# Substitutions in a minibinder against an Amycolatopsis DUF1508 protein

The target is a DUF1508 domain-containing protein from Amycolatopsis.

Target sequence: MARTPRFQLVDSANGTRWRLLGGNNLSLGGSAGTFRDATECAGAILRLRATVAGLTAEFSHTSGGSWRWLLYADAELVAVAGRGYGRKVEARQGLDRFRAAVPVAGLPGEERIADWRTKYRMDTRPGSR

Starting binder sequence: HLSPEELREAMPILLQAALGGLRSEEEKEKIYDRIEKVVPEEYIRKFLELMERLEREGEEAAEEIFREFEEVLRKIKEALAQ

Predicted structure:
């Protein structure tokens, strides 16, 4: 089954955060914290898309024996691994998958809006009507 | 804080967020299905038109377009609440 990465908004009592889903709806990674509103969260997703290749990576080994990757924009933690890994090299491979997915992942709501463009026949094609 | 181009890309995200109370992907899909059933299609078309206008008119019209966008969201919410 083909894997389709996509961003998902996650609402909570403390605000909104994002996560990036891979195949089988498993999280590749997510925002380090929550955002006060959806505009800030949307902006964070878009800035991540623009910058992810250049973010600084660190790897943390938890007391539970797993490794997790962390991504920083300068001194600000912006993204964290969606799961723990048994070895550091596996966490690094997980980070590589996250970085590769970010630029091509679907944005929240984007698929439905694309369906709407088709269903409601908006002029979105070059040289159309 | 968002550029006009970023705002255009964010509009689908903001629509999904504004529907509120969503907890699962399945619930979000159901809300979109309801919008298609109960919301007058003119508001869906207006939402799409505002996205296109933002790309075409850029920063000059962005504040006005965002205000119209918020109004469209309000109409969608009203229709869903009946």
């Amino acid at each position: 089954m083909a894997r389709t990465p996509r961003f998902q908004l996650v609402d909570s009592a403390n605000g909104t955060r994002w996560r990036l889903l891979g195949g089988n709806n498993l999280s590749l990674g997510g925002s380090a914290g929550t955002f006060r509103d959806a505009t800030e969260c949307a902006g964070a997703i878009l800035r991540l898309r623009a910058t992810v290749a250049g973010l600084t990576a660190e790897f943390s080994h938890t007391s539970g024996g797993s490794w997790r990757w962390l991504l920083y924009a300068d001194a600000e933690l912006v993204a964290v691994a969606g799961r723990g890994y048994g070895r550091k090299v596996e966490a690094r491979q997980g980070l590589d998958r996250f970085r590769a997915a970010v630029p091509v992942a679907g944005l929240p709501g984007e698929e439905r809006i694309a369906d709407w463009r088709t269903k409601y026949r908006m002029d979105t094609r070059p040289g159309s009507r | 804080h968002l550029s006009p181009e970023e705002l255009r890309e964010a509009m689908p995200i903001l629509l999904q967020a504004a529907l509120g109370g969503l907890r699962s992907e399945e619930e979000k899909e159901k809300i979109y299905d309801r919008i298609e059933k109960v919301v007058p299609e003119e508001y869906i078309r207006k939402f799409l038109e505002l996205m296109e206008r933002l790309e075409r008119e850029g920063e000059e019209a962005a504040e006005e377009i965002f205000r119209e966008f918020e109004e469209v969201l309000r109409k969608i919410k009203e229709a869903l609440a009946q």

None of these binders has been made or assayed, so every structure and outcome is a computed prediction.

## The first helix and its surroundings

Binder Leu14, in the first helix, rests against the target's Ala38 and Thr39. How does Leu14Tyr affect predicted affinity?

It decreases, and the starting design remains the incumbent, the best so far. Tyrosine keeps the contact with Thr39 but loses Ala38. A flat ring probably fits this patch of small side chains less well than branched leucine does.

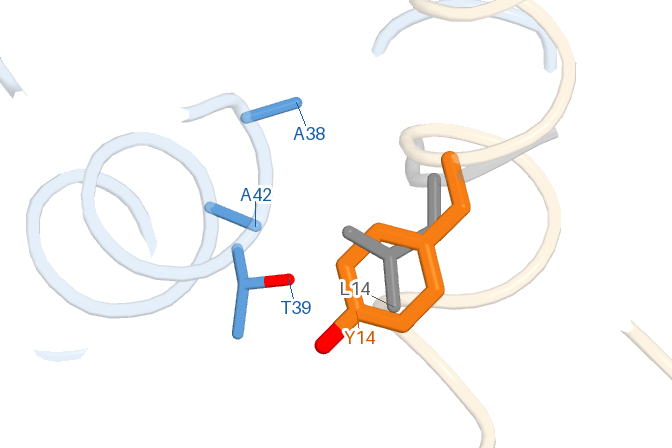
Leu14Tyr beside target Ala38, Thr39 and Ala42, with the old side chain in gray, the new one in orange and target residues in blue. These views use one predicted model apiece and draw its polar contacts as dashes; a bond that most other predictions lack is treated as absent in the text.

Binder Ala17 grazes the target's Leu9 and Ala38, while Glu25, in the second helix, forms a salt bridge with target Arg6 and a hydrogen bond to Gln8. Do Ala17Val and Glu25Ser together give better predicted affinity than the incumbent has?

No, it is poorer. Val17 presses against Leu9 and Ala38, and binder Leu22 now packs on Leu9, but Ser25 makes no lasting contact. Either the lost charge pair or the added bulk could be responsible.

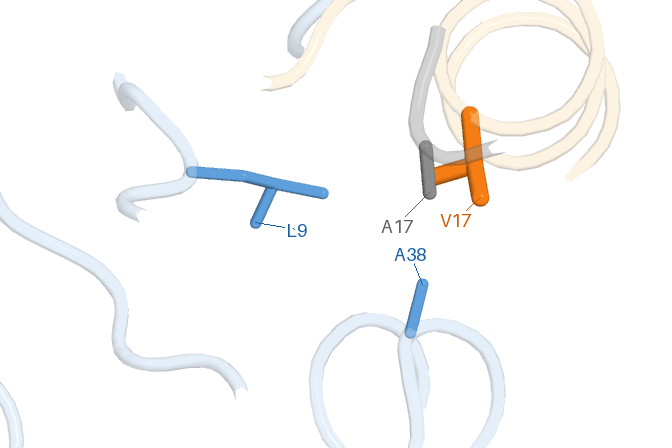
Ala17Val with target Leu9 and Ala38.

Leu14Ser replaces the binder leucine that covers target Ala38 and Thr39. Is this mutant predicted to bind more strongly?

No, it appears to bind far more weakly, and no reliable bound arrangement emerges. Serine is probably too short and polar to cover the patch. Together with the tyrosine result, this suggests a need for a nonpolar side chain shaped like leucine.

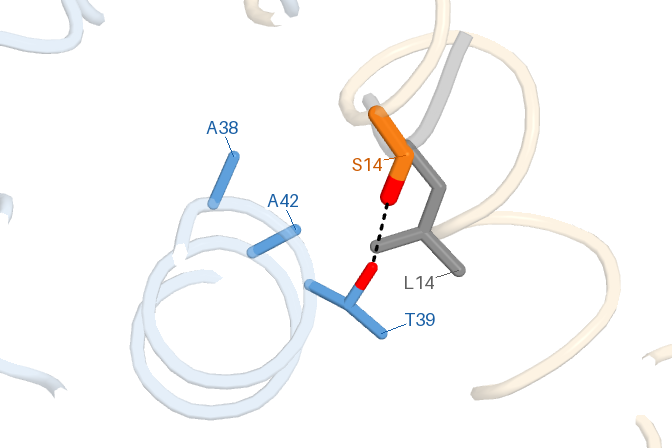
Leu14Ser with target Ala38, Thr39 and Ala42.

Binder Arg8 lies in the first helix and has no consistent contact with the target. Is Arg8Ala likely to harm binding?

No, it is predicted to help, and this mutant becomes the incumbent. Ala8 does not reach the target either, although a salt bridge appears elsewhere, between binder Glu55 and target Arg117. Removing a positive charge may suit this arginine-rich surface, but the contacts offer no direct explanation.

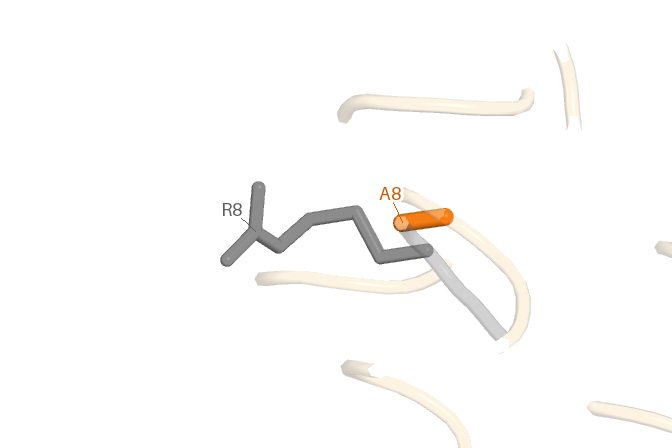
Arg8Ala, with no target residue near enough to be drawn.

## The third helix

Binder Phe47 lies against the target's Ile113 and Trp116. Is the Phe47Tyr mutant expected to outperform the incumbent at binding?

No, it underperforms badly. Tyr47 only brushes those residues, though binder Pro12 gains contact with target Gly109. The added hydroxyl probably lacks room or a polar partner here, drawing the ring away from the nonpolar surface.

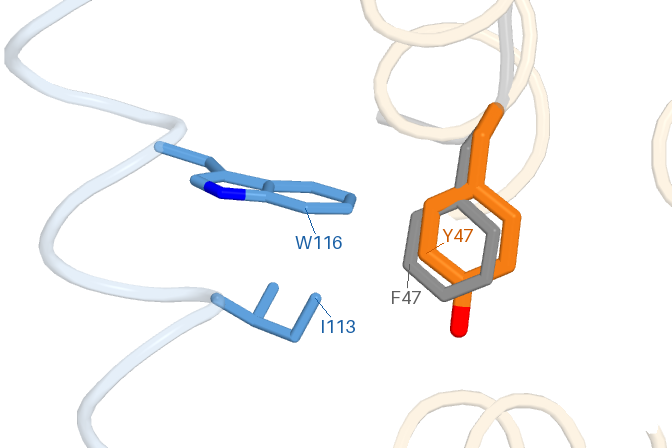
Phe47Tyr with target Ile113 and Trp116.

One helical turn further on, binder Met51 packs against target Ile113. If Met51Gln were the only difference from the incumbent, would predicted binding remain the same?

No, it would increase, so Gln51 joins Ala8 in the incumbent. The glutamine hydrogen-bonds to target Arg117, which loses its salt bridge with binder Glu55, and binder Pro12 settles against target Gly109. Position 51 seems to lie where the nonpolar patch meets polar surface, so an amide can serve better than methionine.

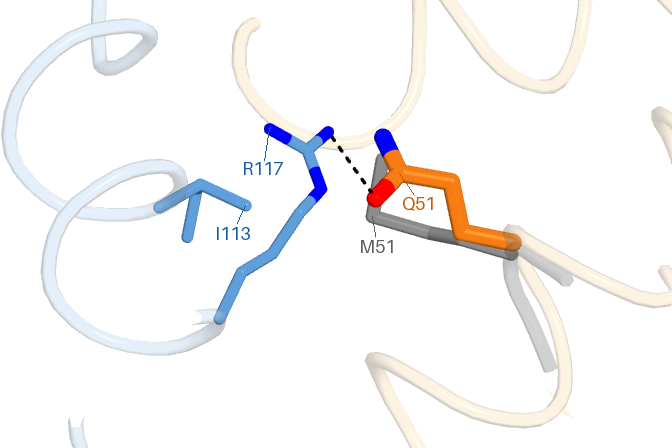
Met51Gln with target Ile113 and Arg117.

## The first two helices and their connecting loop

Binder Pro12, in the first helix, contacts target Gly109 and Ile113, and Ile35, in the second, contacts target Trp116. What do Pro12Ser and Ile35Val together do to predicted affinity?

They increase it, and both are carried forward. Ser12 touches target Pro108 and Ile113 only lightly, while Val35 still sits on Trp116. Along the first helix, binder Ile13 gains target Leu46, Leu15 gains Ile113 and Gln16 gains Leu9, while binder Leu2 loses target Gly43 and Glu9 loses Leu46. Replacing a rigid proline may let the helix seat differently, but neither substitution was tried alone.

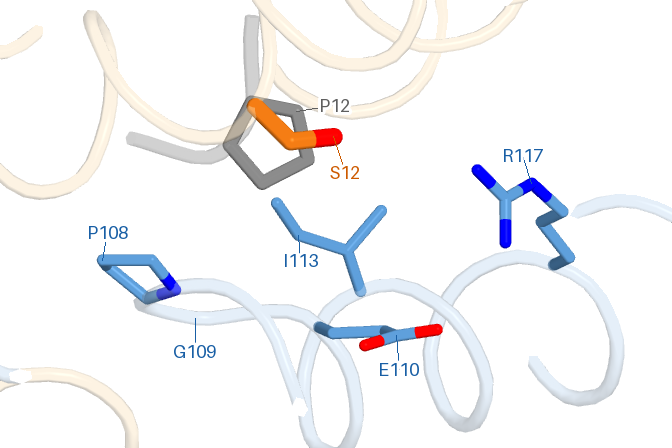
Pro12Ser with target Pro108, Gly109 and Ile113.

Binder Leu22, in the loop, makes a backbone-to-backbone hydrogen bond with target Leu9, and Asp33, in the second helix, forms a salt bridge with target Arg112. Do Leu22Gly and Asp33Glu improve on the incumbent's predicted affinity?

No, it is about equal, and the incumbent stays. Gly22 keeps the hydrogen bond, which needs no side chain, while Glu33 hardly reaches Arg112. Binder Arg45 gains a hydrogen bond to the backbone of target Arg121. Binder Ile13 loses target Leu46, Gln16 loses Leu9, and Glu29 loses a backbone hydrogen bond to Arg112. These changes may be minor, or may offset one another.

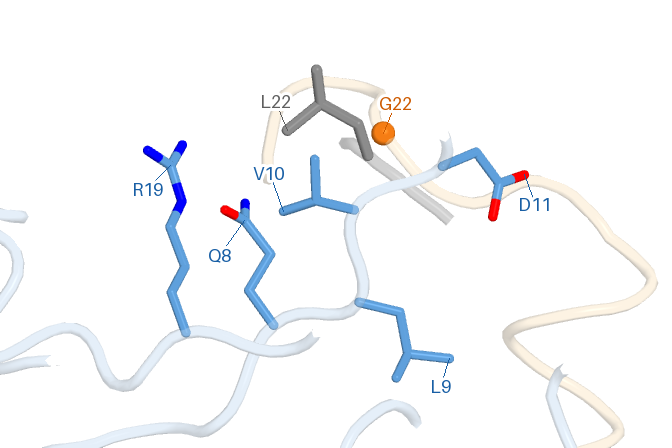
Leu22Gly with target Gln8, Leu9, Val10 and Asp11.

Binder Ala17 still sits just within reach of target Leu9 and Ala38. Is a mutant with Ala17Val alone predicted to bind more strongly?

No, it appears to bind much more weakly. Val17 packs on both residues, and binder Leu22 now leans on target Asp11. However, binder Gln16 loses target Leu9, and the backbone hydrogen bonds from binder Gly21 to Asp11 and from Leu22 to Leu9 disappear. Valine seems to wedge the loop away from the target's strand, so closer packing at one position costs the bonds beside it.

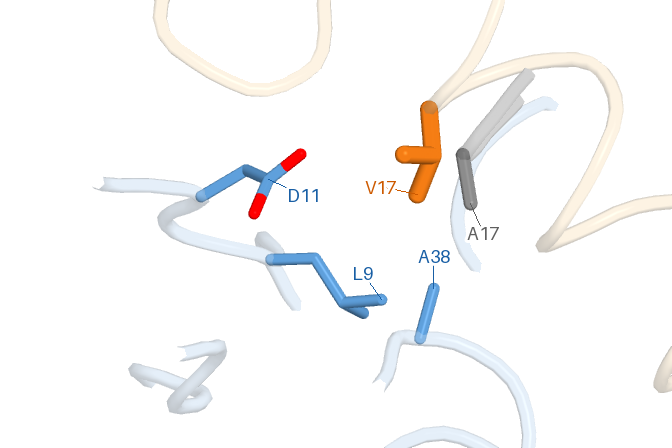
Ala17Val with target Leu9, Asp11 and Ala38.

## Around target Trp116 and Leu9

Binder Glu36, in the second helix, forms salt bridges with target Arg112 and Lys119, and both hydrogen-bonds to and packs against Trp116. Is Glu36Lys likely to harm binding?

Yes, the predicted harm is severe, and the complex can no longer be modelled with confidence. Lysine would bring a positive charge up to positive neighbours and could not accept a hydrogen bond from tryptophan, which probably explains the result.

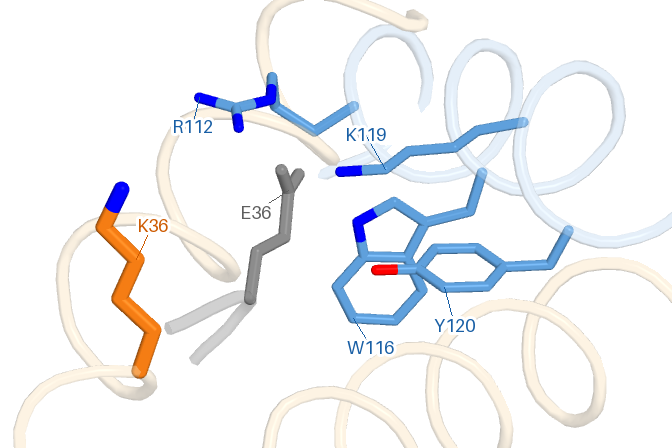
Glu36Lys laid onto the earlier design's pose, with target Arg112, Trp116, Lys119 and Tyr120.

Binder Leu48, in the third helix, nestles against target Trp116 and Arg117. Is the Leu48Phe mutant expected to outperform the incumbent?

No, it falls far short, with no dependable binding pose. Phenylalanine is also nonpolar, so the likely difficulty is fitting a larger, rigid ring into the space leucine occupies.

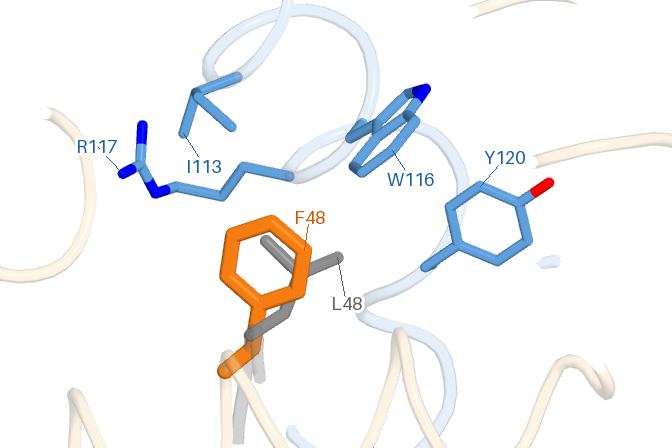
Leu48Phe with target Ile113, Trp116, Arg117 and Tyr120.

Ala17Gly removes the binder methyl group that skims target Leu9 and Ala38. With only this difference from the incumbent, would predicted binding stay the same?

No, it would decrease. Gly17 remains in marginal contact with the same residues, so the contacts explain little. Glycine tends to destabilize helices, which may be the cost. Alanine seems to support the helix without the crowding that valine brings.

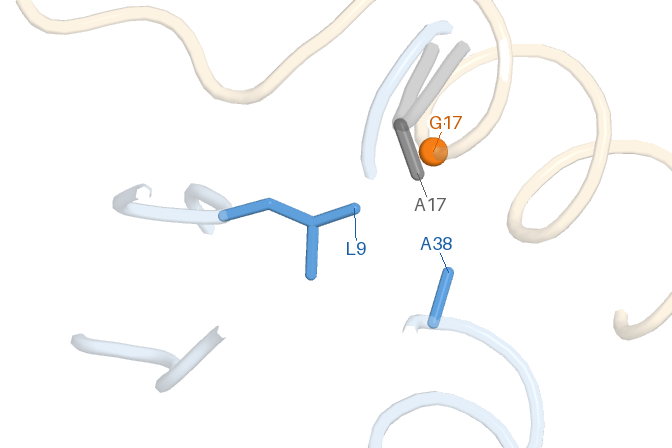
Ala17Gly with target Leu9 and Ala38.

Binder Arg45, in the third helix, lies along target Tyr120 and hydrogen-bonds to its backbone. How does Arg45Tyr affect predicted affinity?

It drops sharply, and the binder's placement becomes uncertain. Arginine combines a long, flexible stem for packing with a tip that donates hydrogen bonds. The stiffer tyrosine probably cannot do both jobs here.

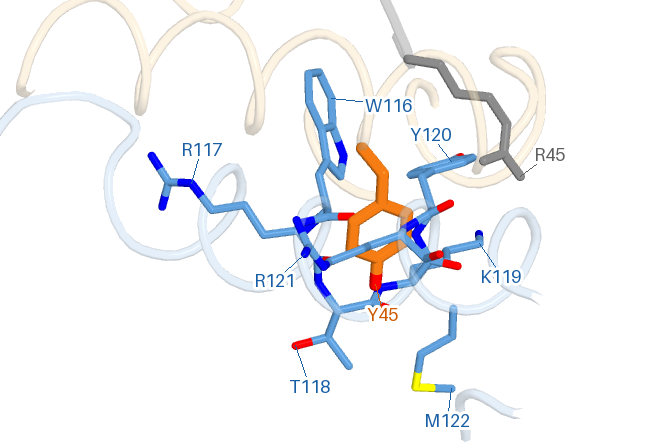
Arg45Tyr laid onto the earlier design's pose, with target Trp116 through Met122, including Tyr120.

Leu48Pro changes the binder leucine that sits on target Trp116 and Arg117. Does it give better predicted affinity than the incumbent has?

No, it is far poorer, and no convincing complex is predicted. Proline lacks the backbone hydrogen that a helix needs, so it may bend the third helix as well as give up leucine's packing.

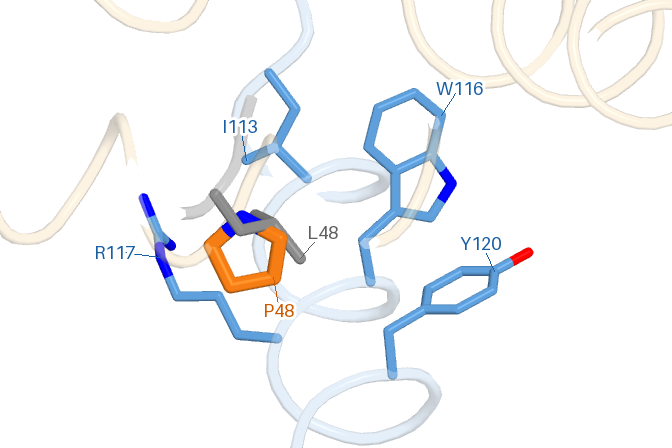
Leu48Pro laid onto the earlier design's pose, with target Ile113, Trp116, Arg117 and Tyr120.

Binder Tyr32, in the second helix, spans target Gly109, Arg112 and Trp116, while the backbone of binder Leu22 bonds to target Leu9. Is a mutant with both Leu22Gly and Tyr32Ala predicted to bind more strongly?

No, it appears far weaker and has no trustworthy pose. Leu22Gly was tolerated alongside Asp33Glu, so losing the broad tyrosine ring is the likelier cause, although no mutant isolates it.

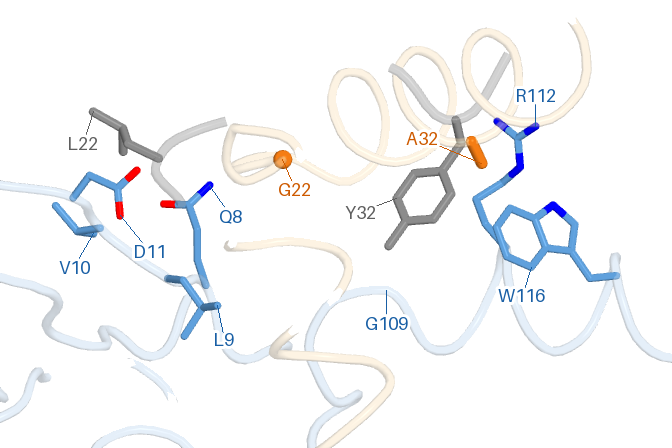
Tyr32Ala and Leu22Gly laid onto the earlier design's pose, with target Leu9, Asp11, Gly109, Arg112 and Trp116.

## The patches at target Arg49 and Arg117

Binder Glu6, early in the first helix, makes only glancing contact with target Leu46 and Arg49. Is Glu6Lys likely to harm binding?

Yes, it is predicted to be very harmful. Lys6 just brushes Leu46, and binder Glu9 loses its salt bridge with Arg49 while gaining contact with Leu46. A positive charge near Arg49 probably disturbs that pairing, which suggests that charge matters even where contact is slight.

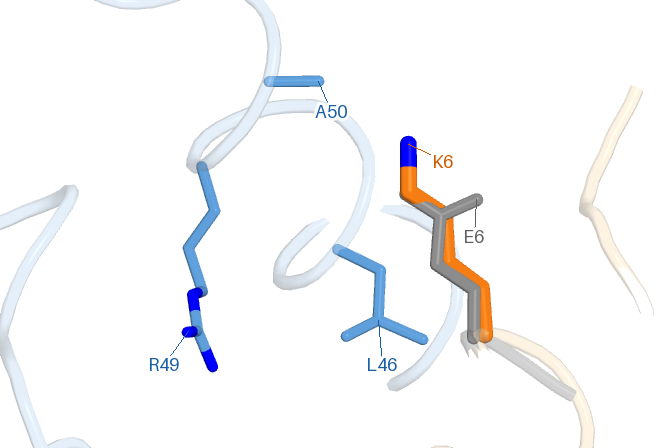
Glu6Lys with target Leu46, Arg49 and Ala50.

Leu48Met puts an unbranched side chain where the binder's leucine meets target Trp116 and Arg117. Is this mutant expected to outperform the incumbent?

No, it underperforms by a wide margin. Met48 keeps those contacts and also reaches target Ile113, but binder Leu15 loses Ile113 and Glu29 loses its backbone hydrogen bond to target Arg112. The longer chain may unsettle the surrounding fit, though these shifts hardly explain so large a drop.

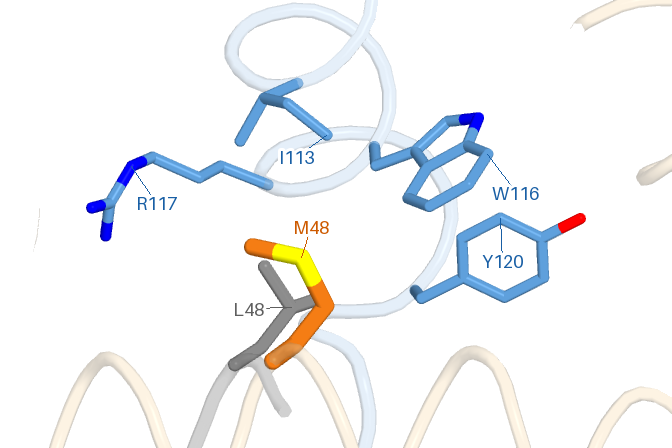
Leu48Met with target Ile113, Trp116, Arg117 and Tyr120.

Leu48Ala shortens that same binder side chain, facing target Trp116 and Arg117, to a methyl group. If nothing else differed from the incumbent, would predicted binding remain the same?

No, it would fall steeply, and no well-defined complex emerges. Alanine suits a helix but probably leaves a gap. With phenylalanine, proline and methionine also faring badly, the site seems to need leucine's particular size and shape.

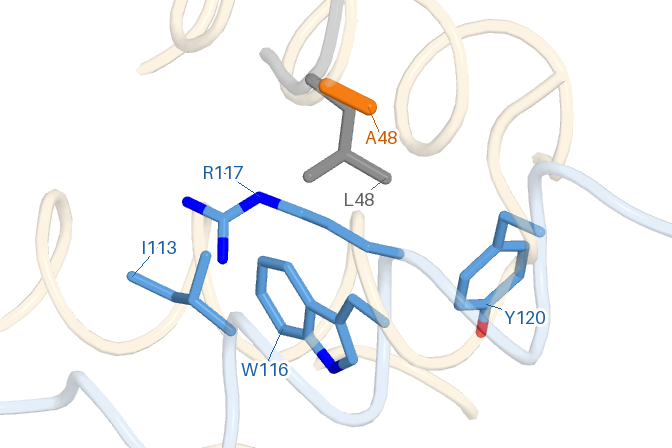
Leu48Ala laid onto the earlier design's pose, with target Ile113, Trp116, Arg117 and Tyr120.

## What this target wants from a binder

The best design carries Arg8Ala, Pro12Ser, Ile35Val and Met51Gln. It is predicted to bind far better than the starting design, with a confidently modelled interface.

Final binder sequence: HLSPEELAEAMSILLQAALGGLRSEEEKEKIYDRVEKVVPEEYIRKFLELQERLEREGEEAAEEIFREFEEVLRKIKEALAQ

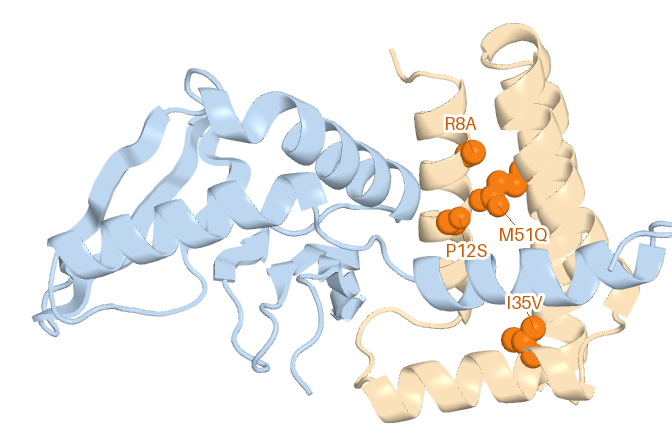
The final complex, with the target in pale blue, the binder in pale orange and side chains that differ from the start as orange spheres.

The predictions favor closely fitted packing around the target's Ile113 and Trp116. Binder Phe47 and Leu48 are preferred to every replacement tried, and Leu15, Tyr32, Val35 and Ile44 complete that surface. In the first helix, binder Ile13 reaches across target Leu9, Ala42 and Leu46, while leucine at position 14 suits target Ala38 and Thr39. Alanine at binder position 17 appears to leave room for the loop's backbone bonds to target Leu9 and Asp11.

Around this core, the predictions favor acidic or polar partners for the target's basic residues: binder Glu36 for Arg112 and Lys119, Glu6 and Glu9 near Arg49, and Gln51 for Arg117. Binder Glu25 also pairs with target Arg3 and Arg6, though its contribution was never isolated. Arginine is useful at binder position 45, where it meets target Tyr120, whereas alanine does better at position 8.

The predictions argue against lysine at binder positions 6 and 36, tyrosine at 14, 45 and 47, and side chains either larger or smaller than the original at 14, 17 and 48. A substitution that adds contacts can still weaken predicted binding if it disturbs the fit of its neighbours.